Nanobody mutations against an Acinetobacter Cro/Cl family transcriptional regulator

Target, a Cro/Cl family transcriptional regulator from Acinetobacter: MSSKFVTYFRGLDPDEKRALAEKCKTSVRYLTKQATLINTGKEASLFKPSICTAIEVFSSGEITRKELRPDDWSDIWLELVKS

Starting nanobody, numbered sequentially along its chain: DVQLVESGGGLVQPGGSLRLSCAASGFTSSINAVGWFRQAPGKEREFIGAILLLGNYPYYAVSEKGRFTISRDNSKNTLYLQMNSLRPEDTAVYYCAAMNFGGGGYSSRERYAYWGQGTLVTVSS

Here is the predicted structure of the unmutated complex.
């Protein structure tokens, strides 16, 4: 789940990483730090909802908001509950 | 079945403009991007840009300097490549292609599983 993001992010070339960070309104450094924390099993900060949406949109659905926030997505995105 | 059909190629003068179309059908939910490539005689296929389908987000080759624009008509499943300020060096066969999920690599032709037949663009005075 979170590891799908790590695999996806590590598969992006440097220009794709910059484009994703721009879409998320954050930095490549921040995304890289989060990917490292997730990959090493350390506690990473959850991506805030706007970043989760940006990742889902940029990845064209390969990475979903539900998998980025598995414990509380239903409290944030009510439209996803009524699939 | 996934099908991609390019159209709109032809002869155009230097400095001119041309819009190519890519008619797409049969896409599965795992297809996440449509890319535009071109191949000049004797050269390898060169990435121009792609559209990331969920948000219609255009992603261009680093070398692209704003002469080309990629867009999508959601109602017709048609992708466009608008080419402006054309030069003789733009003479090539232009292809659209589609990729499945797989961790990016939008500029890598090996990531694209489905290809159109191509449409020839000739830029000549």

All structures and binding outcomes here are predicted by computer, and none is measured in a laboratory.

1. The first candidate makes the mutation N32A in the binder's CDR1, where Asn32 rests against target Ser60 and hydrogen-bonds to it through the backbone. By the model, it is more likely to bind than the starting design. Ala32 keeps the backbone bond and gives up the packing. Elsewhere, binder Tyr57 gains target Val57, binder Tyr59 trades target Asp15 for Phe58, and binder Phe101 trades target Gly61 for Ser60. A smaller side chain may let the loops settle more comfortably. This candidate becomes the template, the best design so far, on which mutations are made until another scores above it.

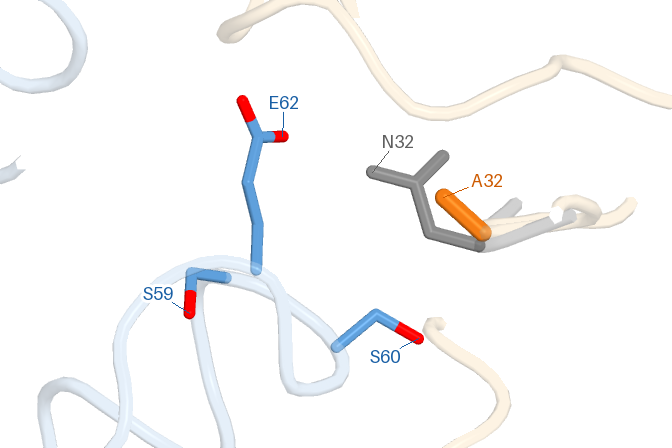
N32A, with the old side chain in gray, the new one in orange, and target Ser59, Ser60 and Glu62 in blue. Each close-up shows one of several predicted models, with close polar atoms joined by dashes; a bond that most other predictions lack is treated as absent in the text.

2. G105R puts arginine into CDR3, in place of a glycine whose backbone hydrogen-bonds to target Glu16. The candidate scores far below the template and has no reliably predicted position on the target. Arginine might seem a natural partner for glutamate, but the loop probably needs the compactness or unusual backbone angles of glycine.

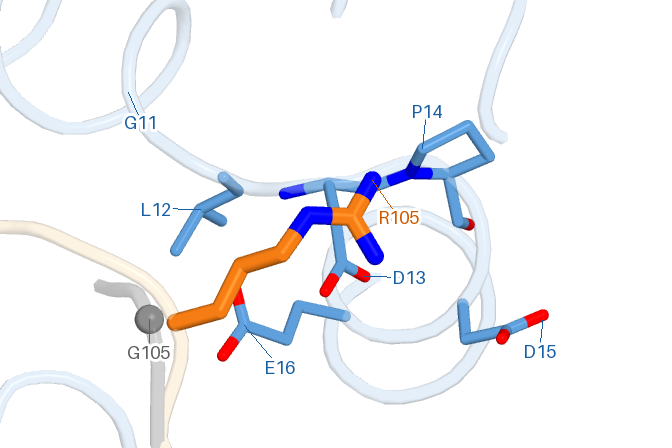
G105R overlaid on the template's pose, near target Asp13, Asp15 and Glu16.

3. Binder Gly103, also in CDR3, makes a main-chain hydrogen bond to target Glu62, and G103L gives it a branched, nonpolar side chain. The model rates this candidate less likely to bind. Its placement is too uncertain to show new contacts, though leucine may hinder the close approach that the bond requires.

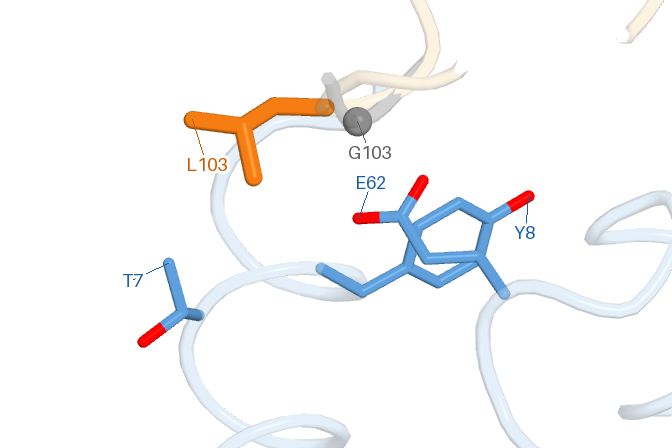
G103L with target Thr7, Tyr8 and Glu62.

4. In CDR2, Y59S replaces a tyrosine that lies against target Glu16, Ala19 and Phe58. The result falls far below the template, and the model cannot settle on a complex. Serine retains a hydroxyl but has neither the reach nor the broad face of the ring, which probably supplies the useful packing.

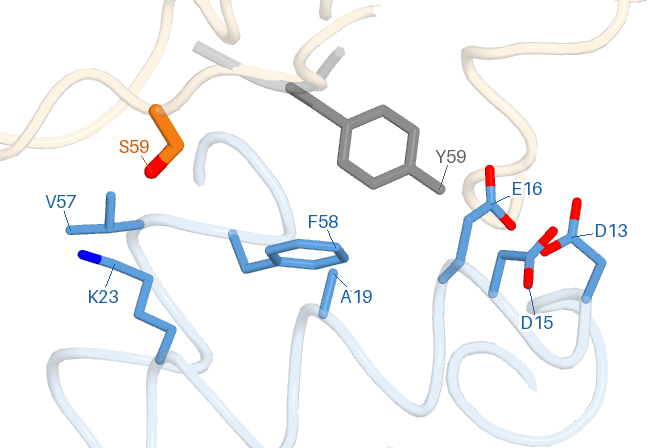
Y59S superimposed on the template's pose, with target Glu16, Ala19 and Phe58.

5. A32Q puts a long, polar glutamine at binder position 32, where alanine meets target Ser60 through a backbone hydrogen bond. This candidate scores below the template. Gln32 keeps the bond and leans on Ser60 as asparagine did, while binder Tyr57 loses target Val57. This partial reversal of the N32A changes suggests that extra bulk here disturbs the fit of CDR2.

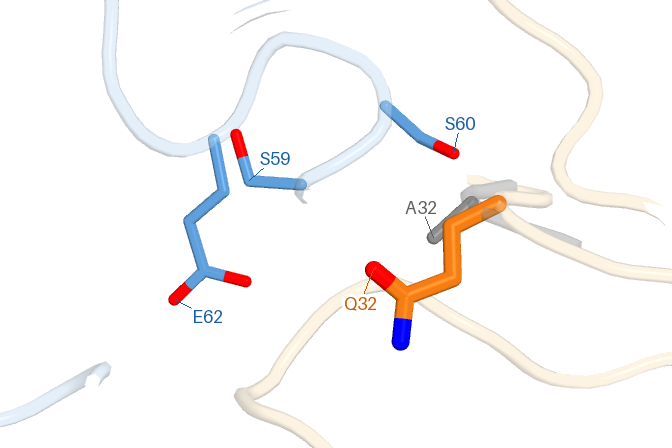
A32Q beside target Ser59, Ser60 and Glu62.

6. Ser107 in the binder's CDR3 only grazes target Asp13 and Glu16, and S107N exchanges its hydroxyl for a larger amide. Binding becomes far less likely, by the model, and no dependable arrangement emerges. Such faint contacts do not explain so large a loss; serine may instead help to shape the loop.

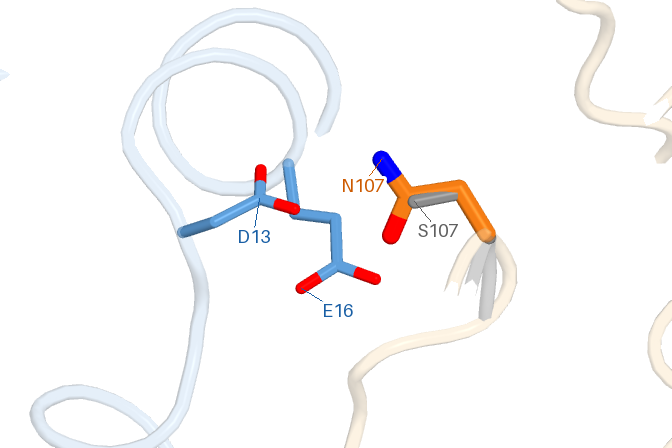
S107N laid onto the template's pose, next to target Asp13 and Glu16.

7. L54Y brings an aromatic ring to CDR2, where Leu54 touches target Glu56 and Ser60 and bonds to Ser60 through its backbone. The candidate scores far below the template. The model cannot place it with confidence, perhaps because a large, rigid ring does not fit while the backbone stays close to Ser60.

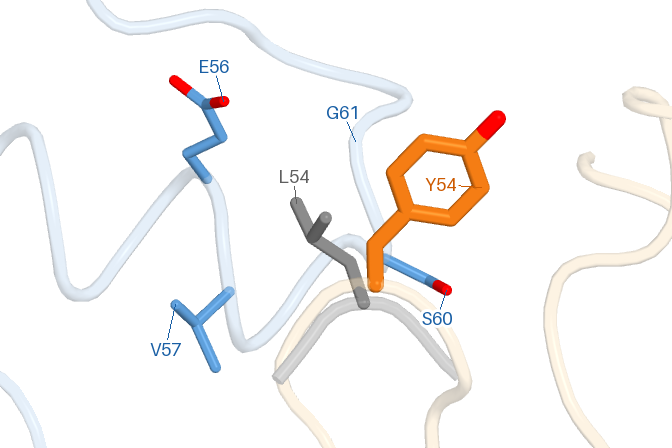
L54Y overlaid on the template's pose, with target Glu56, Val57, Ser60 and Gly61.

8. With A32W, the largest side chain replaces the methyl group of binder Ala32, whose backbone bonds to target Ser60. The model finds this candidate far less likely to bind and offers no trustworthy structure for the pair. Crowding is the likely cause, since asparagine and glutamine already trail alanine and tryptophan is much bulkier than either.

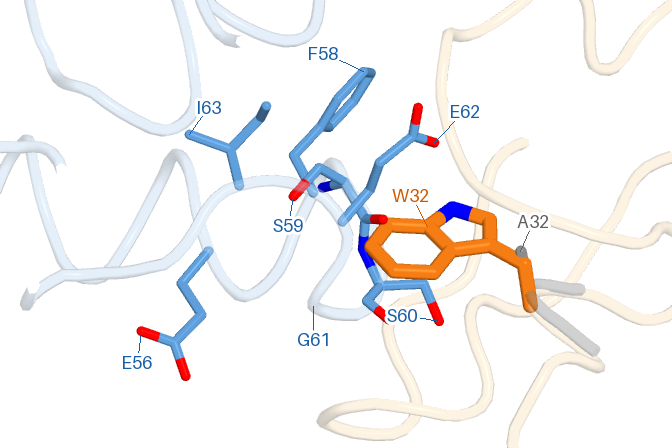
A32W placed on the template's pose, among target residues including Ser59, Ser60 and Glu62.

9. L53A trims a CDR2 leucine that engages target Ser60 through a main-chain hydrogen bond. The candidate lands far below the template, with its position on the target unresolved. Alanine could make the same bond, so the contacts do not account for this. The leucine side chain may brace the loop from within the binder.

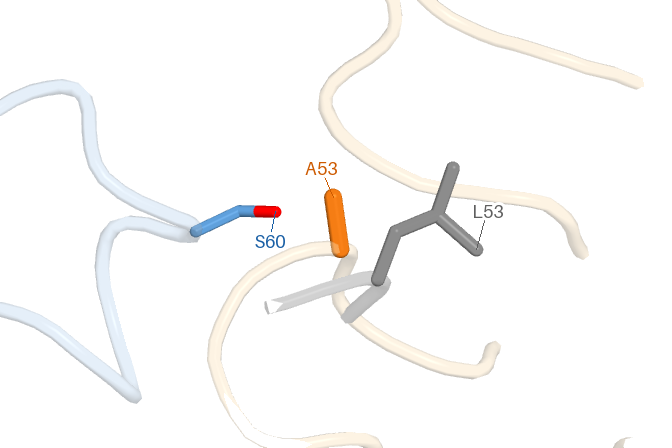
L53A superimposed on the template's pose, beside target Ser60.

10. The backbone of binder Gly102 hydrogen-bonds to target Glu62, and G102E adds an acidic side chain at this point in CDR3. By the model, the candidate is far less likely to bind. No clear binding geometry is predicted. Repulsion between the glutamates is a plausible reason, as is the loss of glycine's flexibility, and this mutation cannot separate the two.

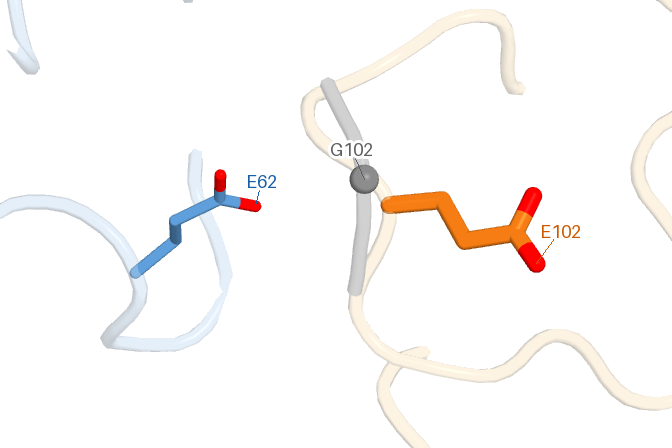
G102E with target Glu62.

11. L54K substitutes a positively charged lysine for the binder leucine that sits against target Glu56 and Ser60. It scores about level with the template, so Leu54 stays. Lys54 preserves that packing and the backbone bond to Ser60, reaches target Gly61, and forms a salt bridge with Glu56. Its flexible chain seems to fit where tyrosine does not, but the salt bridge may do little more than repay the cost of stripping water from the charges.

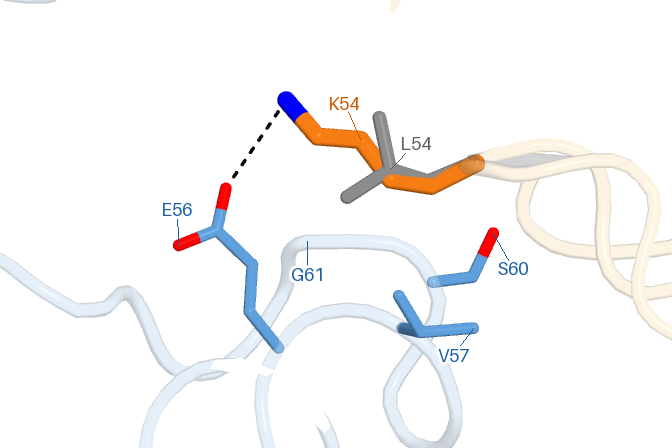
L54K alongside target Glu56, Val57, Ser60 and Gly61.

12. Leu52 in the binder's CDR2 presses against target Phe58, and L52T makes it a shorter, more polar threonine. The candidate scores far above the template. Thr52 contacts target Ser60 instead, while binder Tyr59 loses target Phe58 and binder Tyr106 loses its hydrogen bond to target Tyr8. These contacts alone do not explain the gain, although a compact, polar residue may suit the surface around Ser60. The template now carries both N32A and L52T.

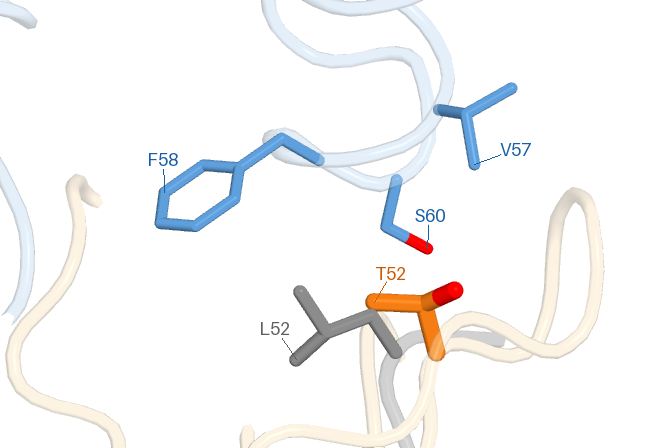
L52T with target Val57, Phe58 and Ser60.

13. On this template, L54V shortens binder Leu54, which still touches target Glu56 and Ser60. The candidate is about as likely to bind, by the model, and is not carried forward. Val54 lets go of Glu56 but keeps both the packing and the backbone bond at Ser60, and binder Thr52 gains a hydrogen bond to the backbone of target Val57. Taken with lysine, this suggests that contact with Glu56 counts for little here.

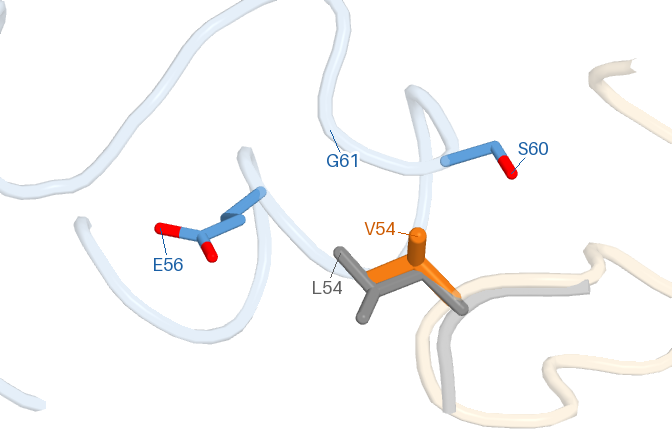
L54V near target Glu56, Ser60 and Gly61.

14. L53A is made again, now next to Thr52, with the backbone of binder Leu53 still bonded to target Ser60. The candidate scores far below the template and again cannot be placed reliably. The same loss with either neighbor supports the inference that the leucine side chain helps hold CDR2 in shape.

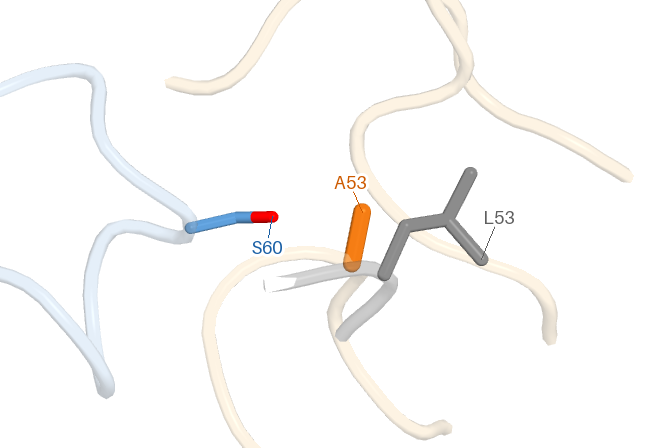
L53A overlaid on the pose of the Thr52 template, with target Ser60.

15. Y106F removes the hydroxyl from binder Tyr106. In the current template, this CDR3 residue lies against target Phe58, hydrogen-bonds to the backbone of Phe58, and uses its own backbone to bond to target Glu16. The model judges binding far less likely and leaves the complex uncertain. Because phenylalanine keeps the ring, the loss points to the hydroxyl, probably through its bond to Phe58.

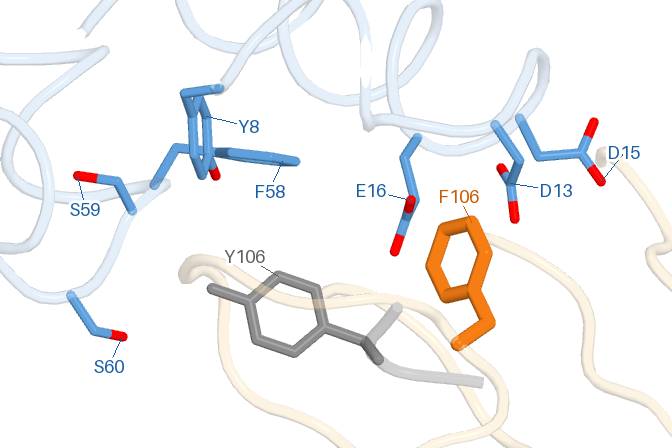
Y106F with target residues including Tyr8, Glu16 and Phe58.

16. S107G removes the side chain of binder Ser107, which in this template just brushes target Asp13. The candidate comes in far below the template. Gly107 makes only a glancing contact with target Glu16, a change too small to explain the result. Since both a larger and a smaller residue fare poorly, serine may be stabilizing the conformation of CDR3.

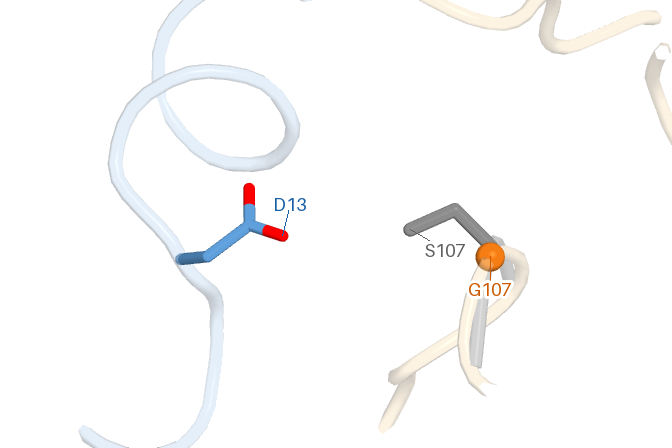
S107G beside target Asp13.

17. Binder Tyr59 now rests on target Glu16 and Ala19, and Y59T swaps it for threonine, which offers a methyl group as well as a hydroxyl. This candidate is far less likely to bind, by the model, and no convincing complex is predicted. Like serine, threonine is probably too short to cover the helical surface that the ring spans.

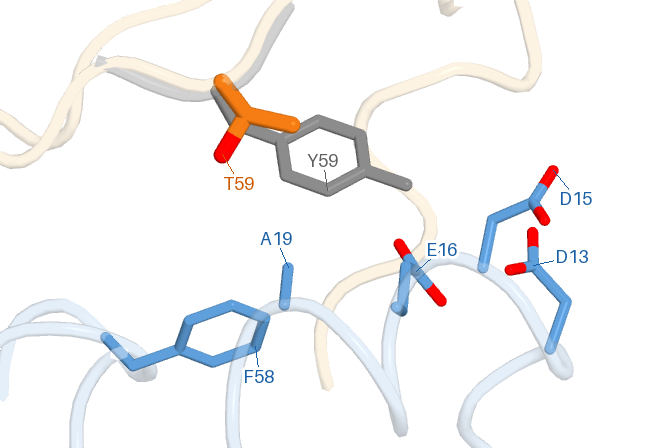
Y59T laid onto the template's pose, near target Glu16, Ala19 and Phe58.

18. Y59D puts a negatively charged aspartate in place of the same binder tyrosine, over target Glu16 and Ala19. It scores far below the template, with its placement in doubt. Loss of the ring is the simplest reason common to all three replacements, and aspartate may also be repelled by target Asp13, Asp15 and Glu16.

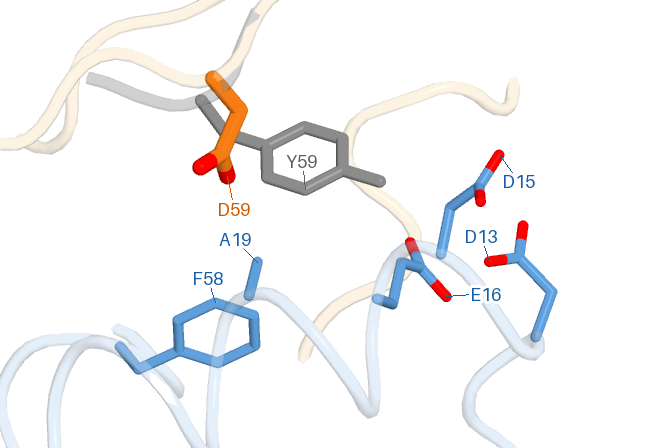
Y59D with target Asp13, Asp15, Glu16 and Ala19.

19. A32L places a larger, nonpolar side chain on binder position 32, where the alanine backbone bonds to target Ser60. The model makes this candidate less likely to bind than the template. Leu32 keeps the bond and reaches target Glu62, and binder Ser107 gains hydrogen bonds to target Asp13 and Glu16. However, binder Phe101 comes off target Ser60, and binder Gly105 loses its backbone bond to target Glu16. The added bulk appears to shift CDR3 in a way the new contacts do not make up for.

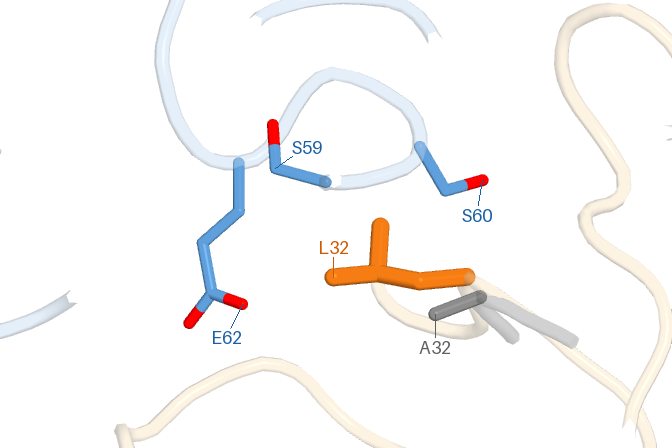
A32L next to target Ser59, Ser60 and Glu62.

The best design overall is candidate 12, which carries N32A and L52T. By the model it is far more likely to bind than the starting nanobody, and its interface is predicted with moderate confidence.

Final sequence: DVQLVESGGGLVQPGGSLRLSCAASGFTSSIAAVGWFRQAPGKEREFIGAITLLGNYPYYAVSEKGRFTISRDNSKNTLYLQMNSLRPEDTAVYYCAAMNFGGGGYSSRERYAYWGQGTLVTVSS

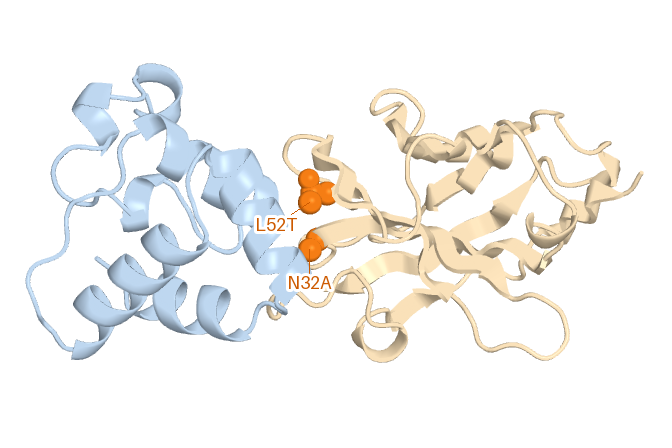
The whole final complex, with the target in pale blue, the binder in pale orange, and the side chains changed by N32A and L52T as orange spheres.

The predictions favor a binder that brings its backbone close to this target. Binder positions 32, 53 and 54 make main-chain hydrogen bonds to target Ser60, positions 102 and 103 to target Glu62, and positions 105 and 106 to target Glu16. Around Ser60, the preferred binder residues are a small alanine at 32, a compact threonine at 52 and leucine at 53. Position 54 accepts leucine, valine or lysine about equally. In CDR3, glycine is favored over each replacement tried at 102, 103 and 105, as is serine at 107.

The binder's aromatic residues supply much of the modelled packing. Tyrosine is favored at 59, apparently for its ring against target Glu16 and Ala19, and at 106, where its hydroxyl reaches the backbone of target Phe58. Binder Tyr57 covers target Lys23, Val57 and Phe58, binder Phe101 meets target Ser60 and Glu62, and the binder's framework Val62 touches target Asp15, although no mutation tests these positions.

The predictions argue against bulk at binder position 32, tyrosine at 54, large side chains on those CDR3 glycines, shortening Leu53 or Tyr59, replacing Ser107, and removing the hydroxyl of Tyr106. Adding positive charge near the target's acidic residues brings no predicted gain at either position tried. What the model appears to favor most is a close fit around target Ser60, with the binder's loop shapes and tyrosines preserved.